# A nanobody against a YokE-like PH domain

A phenylalanine on a β-strand, its ring available for a binder to pack against, is the landmark of this site on the YokE-like PH domain-containing protein from Tetragenococcus. All structures and outcomes here came from a prediction model and may not reflect real binding.

Target: MNQSTKIENVINYVKAHDIDFTHSKYVLYGRTGATNASLFLFGGLGALSMKQYIMVLGENYLTLILLSMSGDFKESFTTISYDDIFDISFKKGLITNLFIFHTDNEKIKIRCNKKVIGMHWQSTNMDSCLNHPAIAKYV

Starting nanobody: QVQLQESGGGLVQPGGSLRLSCAASGTDFSSNLMGWYRQAPGKERELVASINSLDKTRYAESVEGRFTISRDNVKNTLYLQMNSLKPEDTAMYYCRDEFYDSWGQGTQVTVSS

A model of the two together, with the target as the first chain:
């Protein structure tokens, strides 16, 4: 079953792992993976290397919770302090928006569909996340 | 489709100064994360200075206190003021728009007595 489609399951995971969390409106589904050039060259094979995440915007930290291919939570998440982010870029698309978090050492690119089947909260939460204090000052 | 053109490079003696310019065309780069990179012969391209969407700056340790990045959003131009130049600053200098992943063609800076 696809655990991450239910916001209640996200909240339970956040509590169980003591993840920095303020409100369910600051939760987004997104993915990393192949660039557009990779998808062009390999047809669909770039999509197989892509990773899925639940992004949680807390008070002081951004957390990326890794999902399985079926959308179930894995016991793996990455936490990034807002203090380690030098800049944030936001690129609007027709179907997908792109967040780029620029840290000292890397760019973290998260593609977030504006709507996701089974995640009724995604589109509303997109607007909320763009207004999050840690995000809004850059975008 | 951003086009970036660097200018202001040249030959200068140690201790001298140069001001590099990077003019952008095709789109407005205001609020974009912008950077200056350099590449000396036989070395990898390295970040020299960057300016973020809030106009906060950061510098490579080797140039801190000597170089200043700035921009003019009306002229759509990025600058690098380089003071107290050293022979080790000799390199091709490139402007980059990190939002569009666009590079200029570069301008040569040579510091030699």
């Amino acid at each position: 079953m696809n655990q991450s489609t239910k916001i209640e399951n996200v909240i339970n995971y956040v509590k169980a792992h003591d993840i920095d969390f303020t409100h369910s409106k600051y939760v987004l589904y997104g993915r990393t993976g192949a660039t557009n050039a990779s998808l062009f060259l390999f047809g669909g094979l770039g999509a197989l290397s892509m990773k899925q995440y639940i992004m949680v915007l807390g008070e002081n930290y951004l957390t990326l919770i890794l999902l399985s291919m079926s959308g179930d939570f894995k016991e793996s998440f990455t936490t990034i302090s807002y203090d380690d982010i030098f800049d944030i870029s936001f690129k609007k698309g027709l179907i997908t928006n792109l967040f780029i978090f620029h840290t000292d050492n890397e760019k973290i690119k998260i593609r977030c569909n504006k709507k996701v089947i089974g995640m009724h909260w995604q589109s509303t939460n997109m607007d909320s996340c763009l207004n999050h204090p840690a995000i809004a000052k850059y975008v | 489709q951003v086009q970036l053109q660097e200018s202001g490079g040249g030959l200068v003696q140690p201790g001298g100064s140069l001001r590099l310019s990077c003019a952008a065309s095709g789109t407005d780069f205001s609020s974009n994360l912008m950077g200056w990179y350099r590449q000396a012969p036989g070395k990898e391209r390295e970040l020299v200075a960057s300016i973020n969407s809030l106009d906060k700056t950061r510098y490579a340790e080797s140039v801190e206190g000597r170089f200043t990045i700035s921009r003019d959003n009306v002229k759509n131009t990025l600058y690098l003021q380089m003071n107290s130049l050293k022979p080790e600053d000799t390199a091709m200098y490139y402007c980059r728009d990190e939002f569009y992943d666009s590079w200029g063609q570069g301008t040569q800076v040579t510091v030699s007595s």

Numbering runs sequentially along each chain, without an antibody scheme. The nanobody's CDR1 and CDR2 gathered around the target's Phe86 and Asp87, reaching out to Asp104 in a loop and the helical Lys137 and Tyr138. CDR3 faced the strand residues Ser89, Lys91 and Lys107. Each variant was made from the incumbent, the best design so far, and compared with it.

## The strands under the three loops

With S50V/F99Q, predicted affinity fell steeply. In the starting design, Ser50 of CDR2 had grazed the target's Phe86, while Phe99 of CDR3 lay on Ser89 and Lys91 and made a backbone hydrogen bond to the lysine. The variant could not be placed confidently, so it had no contacts to read, and neither mutation could be singled out.

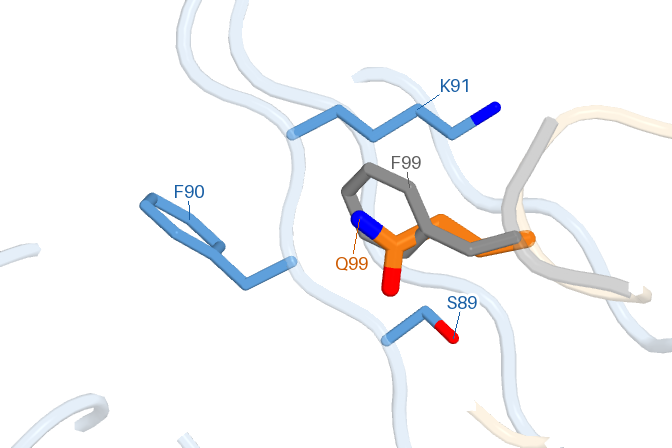
F99Q in the variant laid onto the earlier pose, near Ser89 and Lys91, with the old side chain gray, the new one orange and target residues blue. The close-ups each come from a single predicted structure, whose polar contacts are dashed; the text counts only contacts that most of the models share.

L33I/T57K was far inferior by the score. Leu33 of CDR1 had rested on the target's Phe86, Asp87 and His102, and Thr57 of CDR2 only brushed Phe86. Isoleucine branches closer to the backbone and lysine adds length and charge. Either might have upset the fit, which became uncertain.

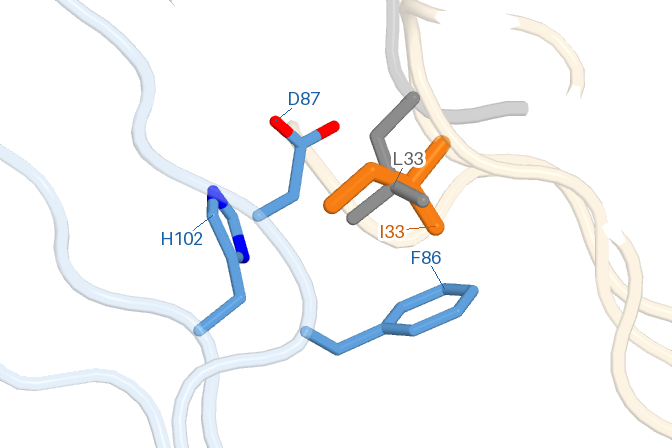
L33I with the target's Phe86, Asp87 and His102.

D101T was predicted to destabilize the complex severely. Asp101 of CDR3 had formed a salt bridge with the target's Lys107, which neutral threonine cannot reproduce, and no reliable pose remained. The acid probably mattered all the more because the nanobody's Arg96 put a like charge close to that lysine.

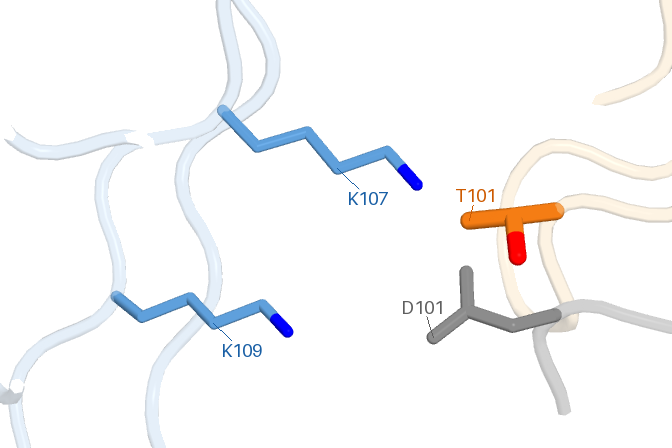
D101T with the target's Lys107 and Lys109.

S53Y was expected to be a much weaker binder. Ser53 of CDR2 had hydrogen-bonded to the target's Asp87 through both backbone and side chain. Tyrosine carries its hydroxyl at the far end of a ring and presumably could not keep that close geometry; the model found no convincing placement.

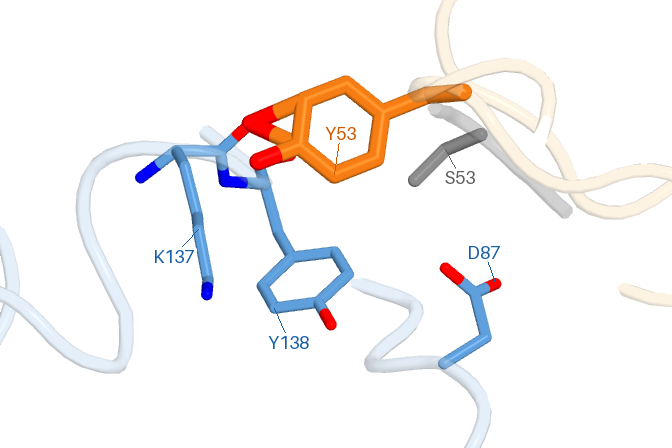
S53Y with the target's Asp87, Lys137 and Tyr138.

## The helical flank and the loop margins

L54I/F99E was predicted to be highly damaging. Leu54 of CDR2 had leaned on the target's Lys137 and Tyr138, and Phe99 on Ser89 and Lys91. A glutamate might seem a natural partner for Lys91, but without a trustworthy pose its effect could not be separated from that of the reshaped residue 54.

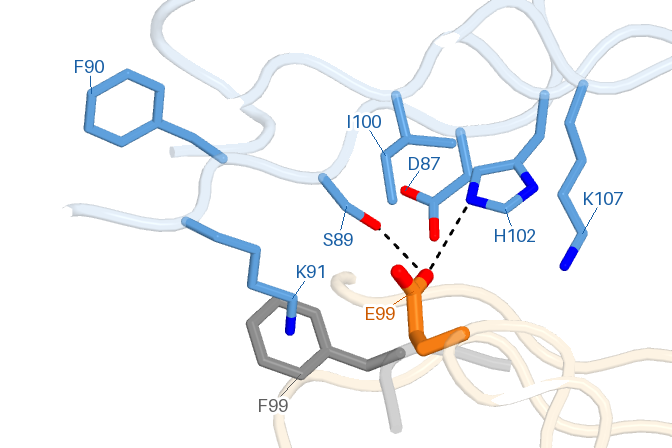
F99E with nearby target residues, including Ser89, Lys91 and His102.

Predicted affinity dropped sharply for L33I/L54F. Both leucines had supplied packing, one over the target's Phe86, Asp87 and His102, the other against the helix. Their replacements were still hydrophobic, yet the docking became unreliable, which suggested that shape mattered in at least one place.

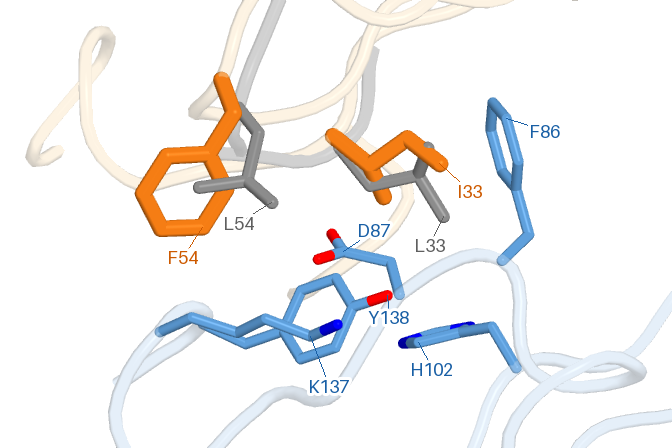
L33I/L54F laid onto the earlier pose, near the target's Phe86, Asp87, His102, Lys137 and Tyr138.

Y100E scored as greatly inferior. Tyr100 of CDR3 had no persistent contact with the target, so the contacts did not explain why the pose became doubtful. The ring may have supported the loop's own conformation.

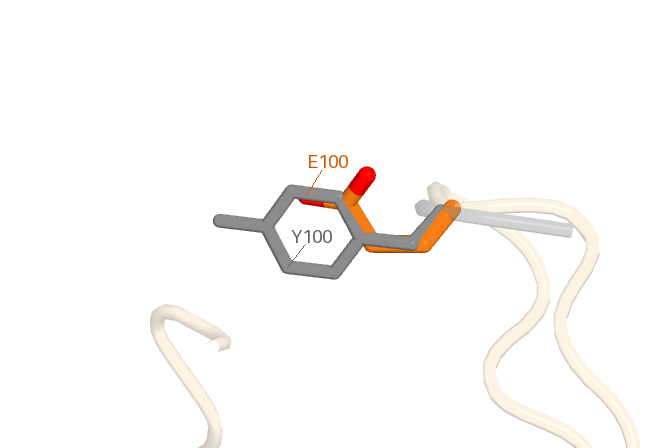
Y100E laid onto the earlier pose, with no target residue close enough to be drawn.

N52I was predicted to be strongly destabilizing. Asn52 of CDR2 had packed against the target's Phe86 and Asp87 and hydrogen-bonded to the Phe86 backbone. An isoleucine side chain cannot make such a bond, a likely reason that no dependable complex emerged.

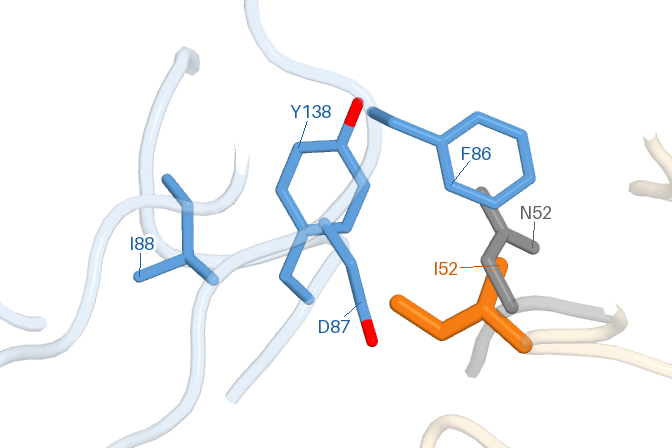
N52I laid onto the earlier pose, near the target's Phe86, Asp87 and Tyr138.

For L54Y, the expectation was a far weaker binder. The leucine's packing on the target's Lys137 and Tyr138 gave way to an unresolved pose. This variant isolated position 54, and together with the isoleucine and phenylalanine variants it suggested that the helix suited leucine's particular size and branching.

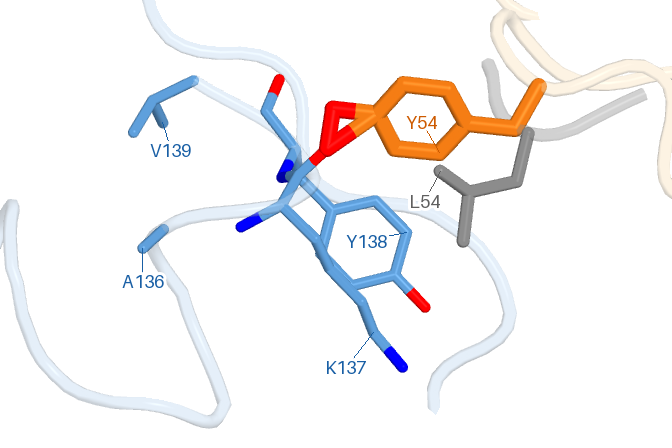
L54Y with the target's Ala136, Lys137, Tyr138 and Val139.

## The charged contacts and the Phe86 ring

R58D brought a large fall in predicted affinity. Arg58 of CDR2 had lain along the target's Phe86 and formed a salt bridge with Asp104. Aspartate is much shorter and would face that acid with a like charge, which plausibly accounted for the loss of a defined pose.

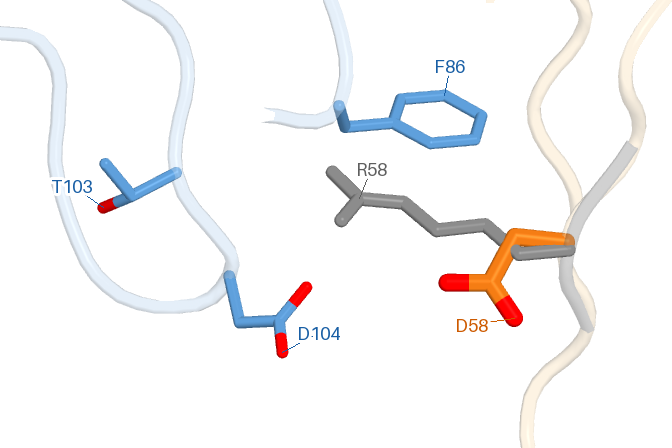
R58D laid onto the earlier pose, near the target's Phe86, Thr103 and Asp104.

E98G was predicted to do heavy damage. Glu98 of CDR3 had been paired with the target's Lys107, and the variant had no credible placement. Glycine both removes the charge and loosens the backbone, so the missing salt bridge was not necessarily the cause.

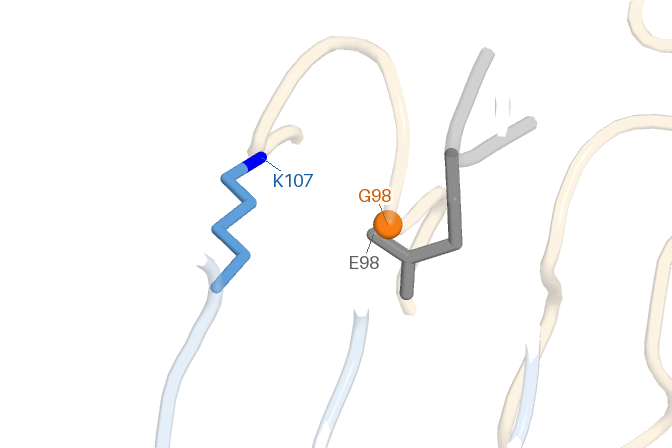
E98G with the target's Lys107.

By the score, K56M was far inferior. Lys56 of CDR2 had made only glancing contact with the target's Phe86, too little to explain why an uncharged side chain of similar length left the pose uncertain. The starting complex may have been marginal enough for small changes to unsettle it.

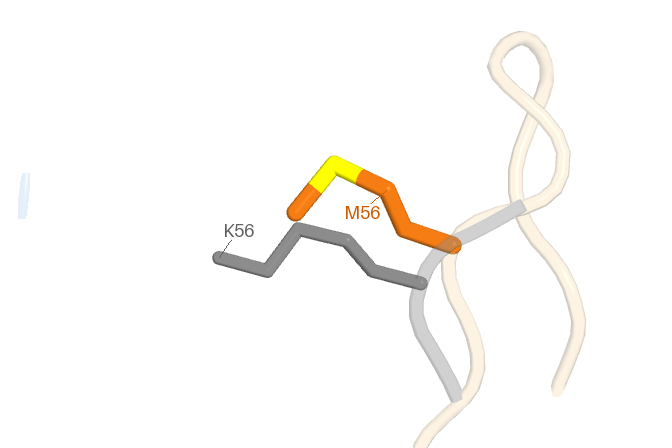
K56M, with no target residue near enough to be drawn.

L33Q/S50Y was expected to bind much more weakly. It put a polar amide where Leu33 had covered the target's Phe86, Asp87 and His102, and a large ring where Ser50 had just reached Phe86. Crowding was a possible cause, but the model could not settle on a pose. Like every variant before it, this one left the starting design as the incumbent.

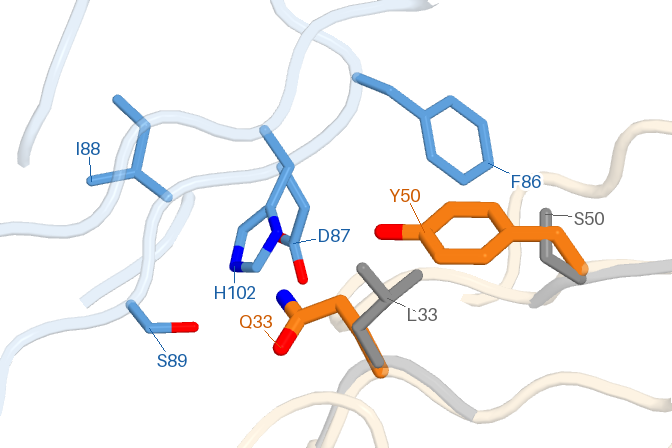
L33Q/S50Y laid onto the earlier pose, near the target's Phe86, Asp87 and His102.

## From Lys91 across the strands to Asp104

With F99V, predicted affinity rose sharply. Valine still packed on the target's Ser89 and Lys91, though the backbone hydrogen bond to Lys91 was gone, and neighboring Glu98 gained a backbone hydrogen bond to Lys107. The smaller side chain may have let CDR3 settle better against the strands. This variant became the incumbent.

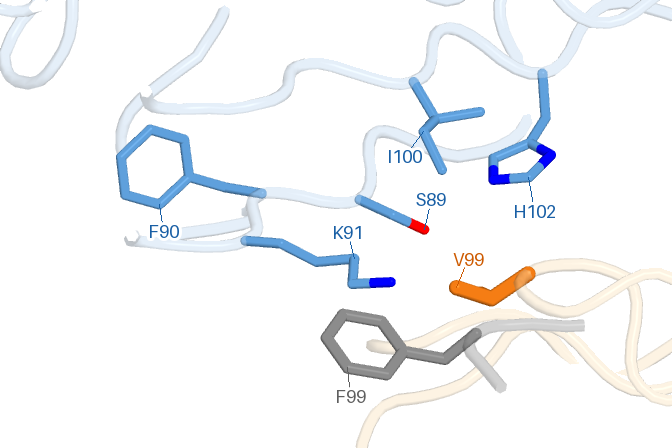
F99V with the target's Ser89, Lys91, Ile100 and His102.

R58K was predicted to be tolerated, with essentially no change. Lysine kept both the packing on the target's Phe86 and the salt bridge to Asp104. Set beside the aspartate result, this suggested that position 58 needed reach and positive charge more than arginine itself. The incumbent kept Arg58.

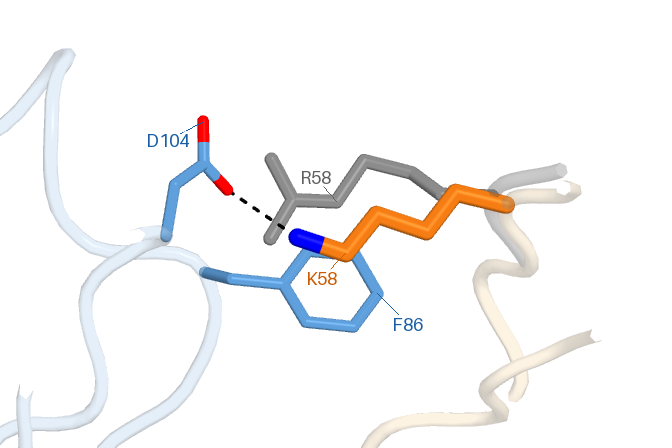
R58K with the target's Phe86 and Asp104.

L33Y/K56V was plainly inferior by the score. Tyr33 touched the same target residues as leucine had, Phe86, Asp87 and His102, and Val56 packed on Phe86 as Lys56 did in the incumbent. The unchanged partners explained neither the decline nor which mutation caused it, and both were dropped.

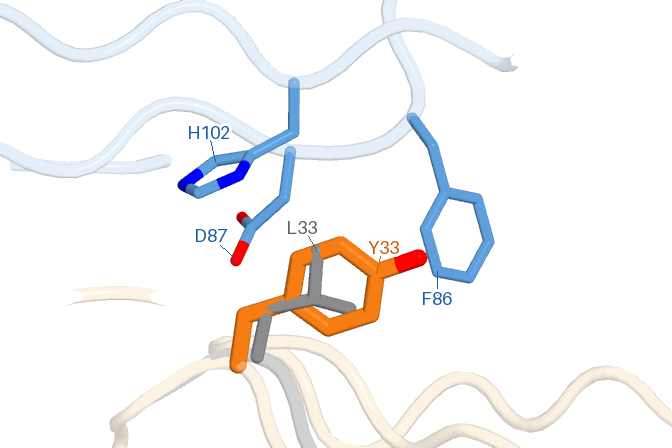
L33Y with the target's Phe86, Asp87 and His102.

D55G was predicted to stabilize the complex. Neither aspartate nor glycine at this CDR2 position held a lasting contact with the target, but elsewhere Asn32 of CDR1 gained a hydrogen bond to Lys91, while Glu98 lost its salt bridge with Lys107. The benefit was presumably indirect, perhaps from an easier turn in CDR2 or one less negative charge facing the acidic part of the site. Gly55 joined Val99 in the incumbent.

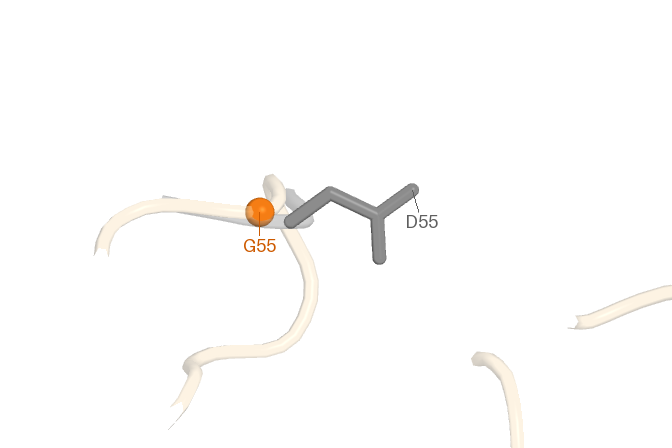
D55G, with no target residue within drawing range.

L33P/V99D was predicted to be advantageous. In the incumbent, Val99 had come to touch the target only lightly. Asp99 hydrogen-bonded to Ser89 and His102, packed on Lys91 and Ile100, and formed a salt bridge with Lys91, against which the nanobody's Tyr100 now packed too. Pro33 kept the contacts with Asp87 and His102 but gave up Phe86, and may have stiffened CDR1.

A short carboxylate suits such a polar, basic patch, but neither mutation was tested alone, so the credit belonged to the pair. The earlier glutamate at 99 had been longer and accompanied by L54I, making it a poor guide to aspartate. Both mutations were carried forward.

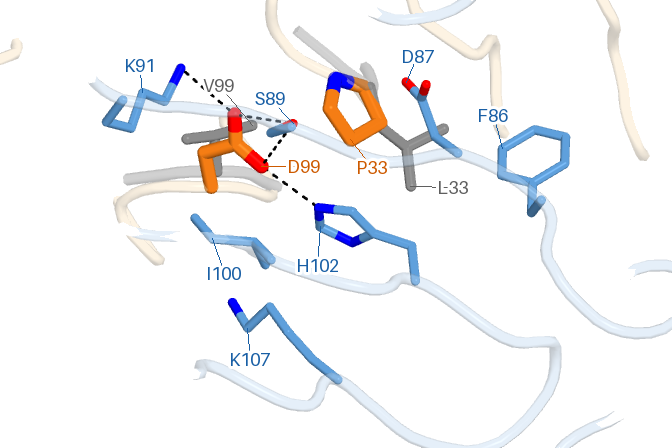
V99D and L33P with the target's Phe86, Asp87, Ser89, Lys91, Ile100, His102 and Lys107.

## The assembled interface

The best design overall differed from the start by L33P/D55G/F99D. It was far superior by the score, and its interface was predicted with confidence. The nanobody's Asp28 also formed a salt bridge with the target's Lys91, and Asp101 paired with both Lys107 and Lys109.

Final nanobody: QVQLQESGGGLVQPGGSLRLSCAASGTDFSSNPMGWYRQAPGKERELVASINSLGKTRYAESVEGRFTISRDNVKNTLYLQMNSLKPEDTAMYYCRDEDYDSWGQGTQVTVSS

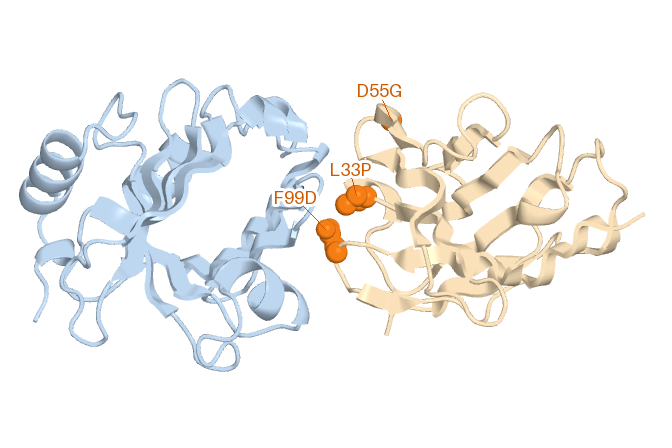
The final complex, with the target pale blue, the nanobody pale orange and the side chains that differ from the start as orange spheres.

## What the target wants

Around the target's Phe86 and Asp87, the predictions favored small hydrogen-bonding side chains in CDR2, namely Asn52 and Ser53. They also favored a long, positive residue at 58, arginine or lysine, to cross Phe86 and reach Asp104. Leucine was preferred at 54, against the target's Lys137 and Tyr138, with glycine beside it at 55.

Toward the target's Lys91, Lys107 and Lys109, the predictions favored an acidic CDR3, retaining Asp101 and Glu98, although the latter's salt bridge proved dispensable. Position 99 did better with a compact side chain, either valine or, together with Pro33, aspartate.

The predictions argued against tyrosine at 53 or 54, a hydrophobic replacement for Asn52, charge reversal at 58 and removal of the acids at 98 or 101. They also favored keeping Lys56 and Tyr100, whose slight or absent starting contacts did not make them safe to replace.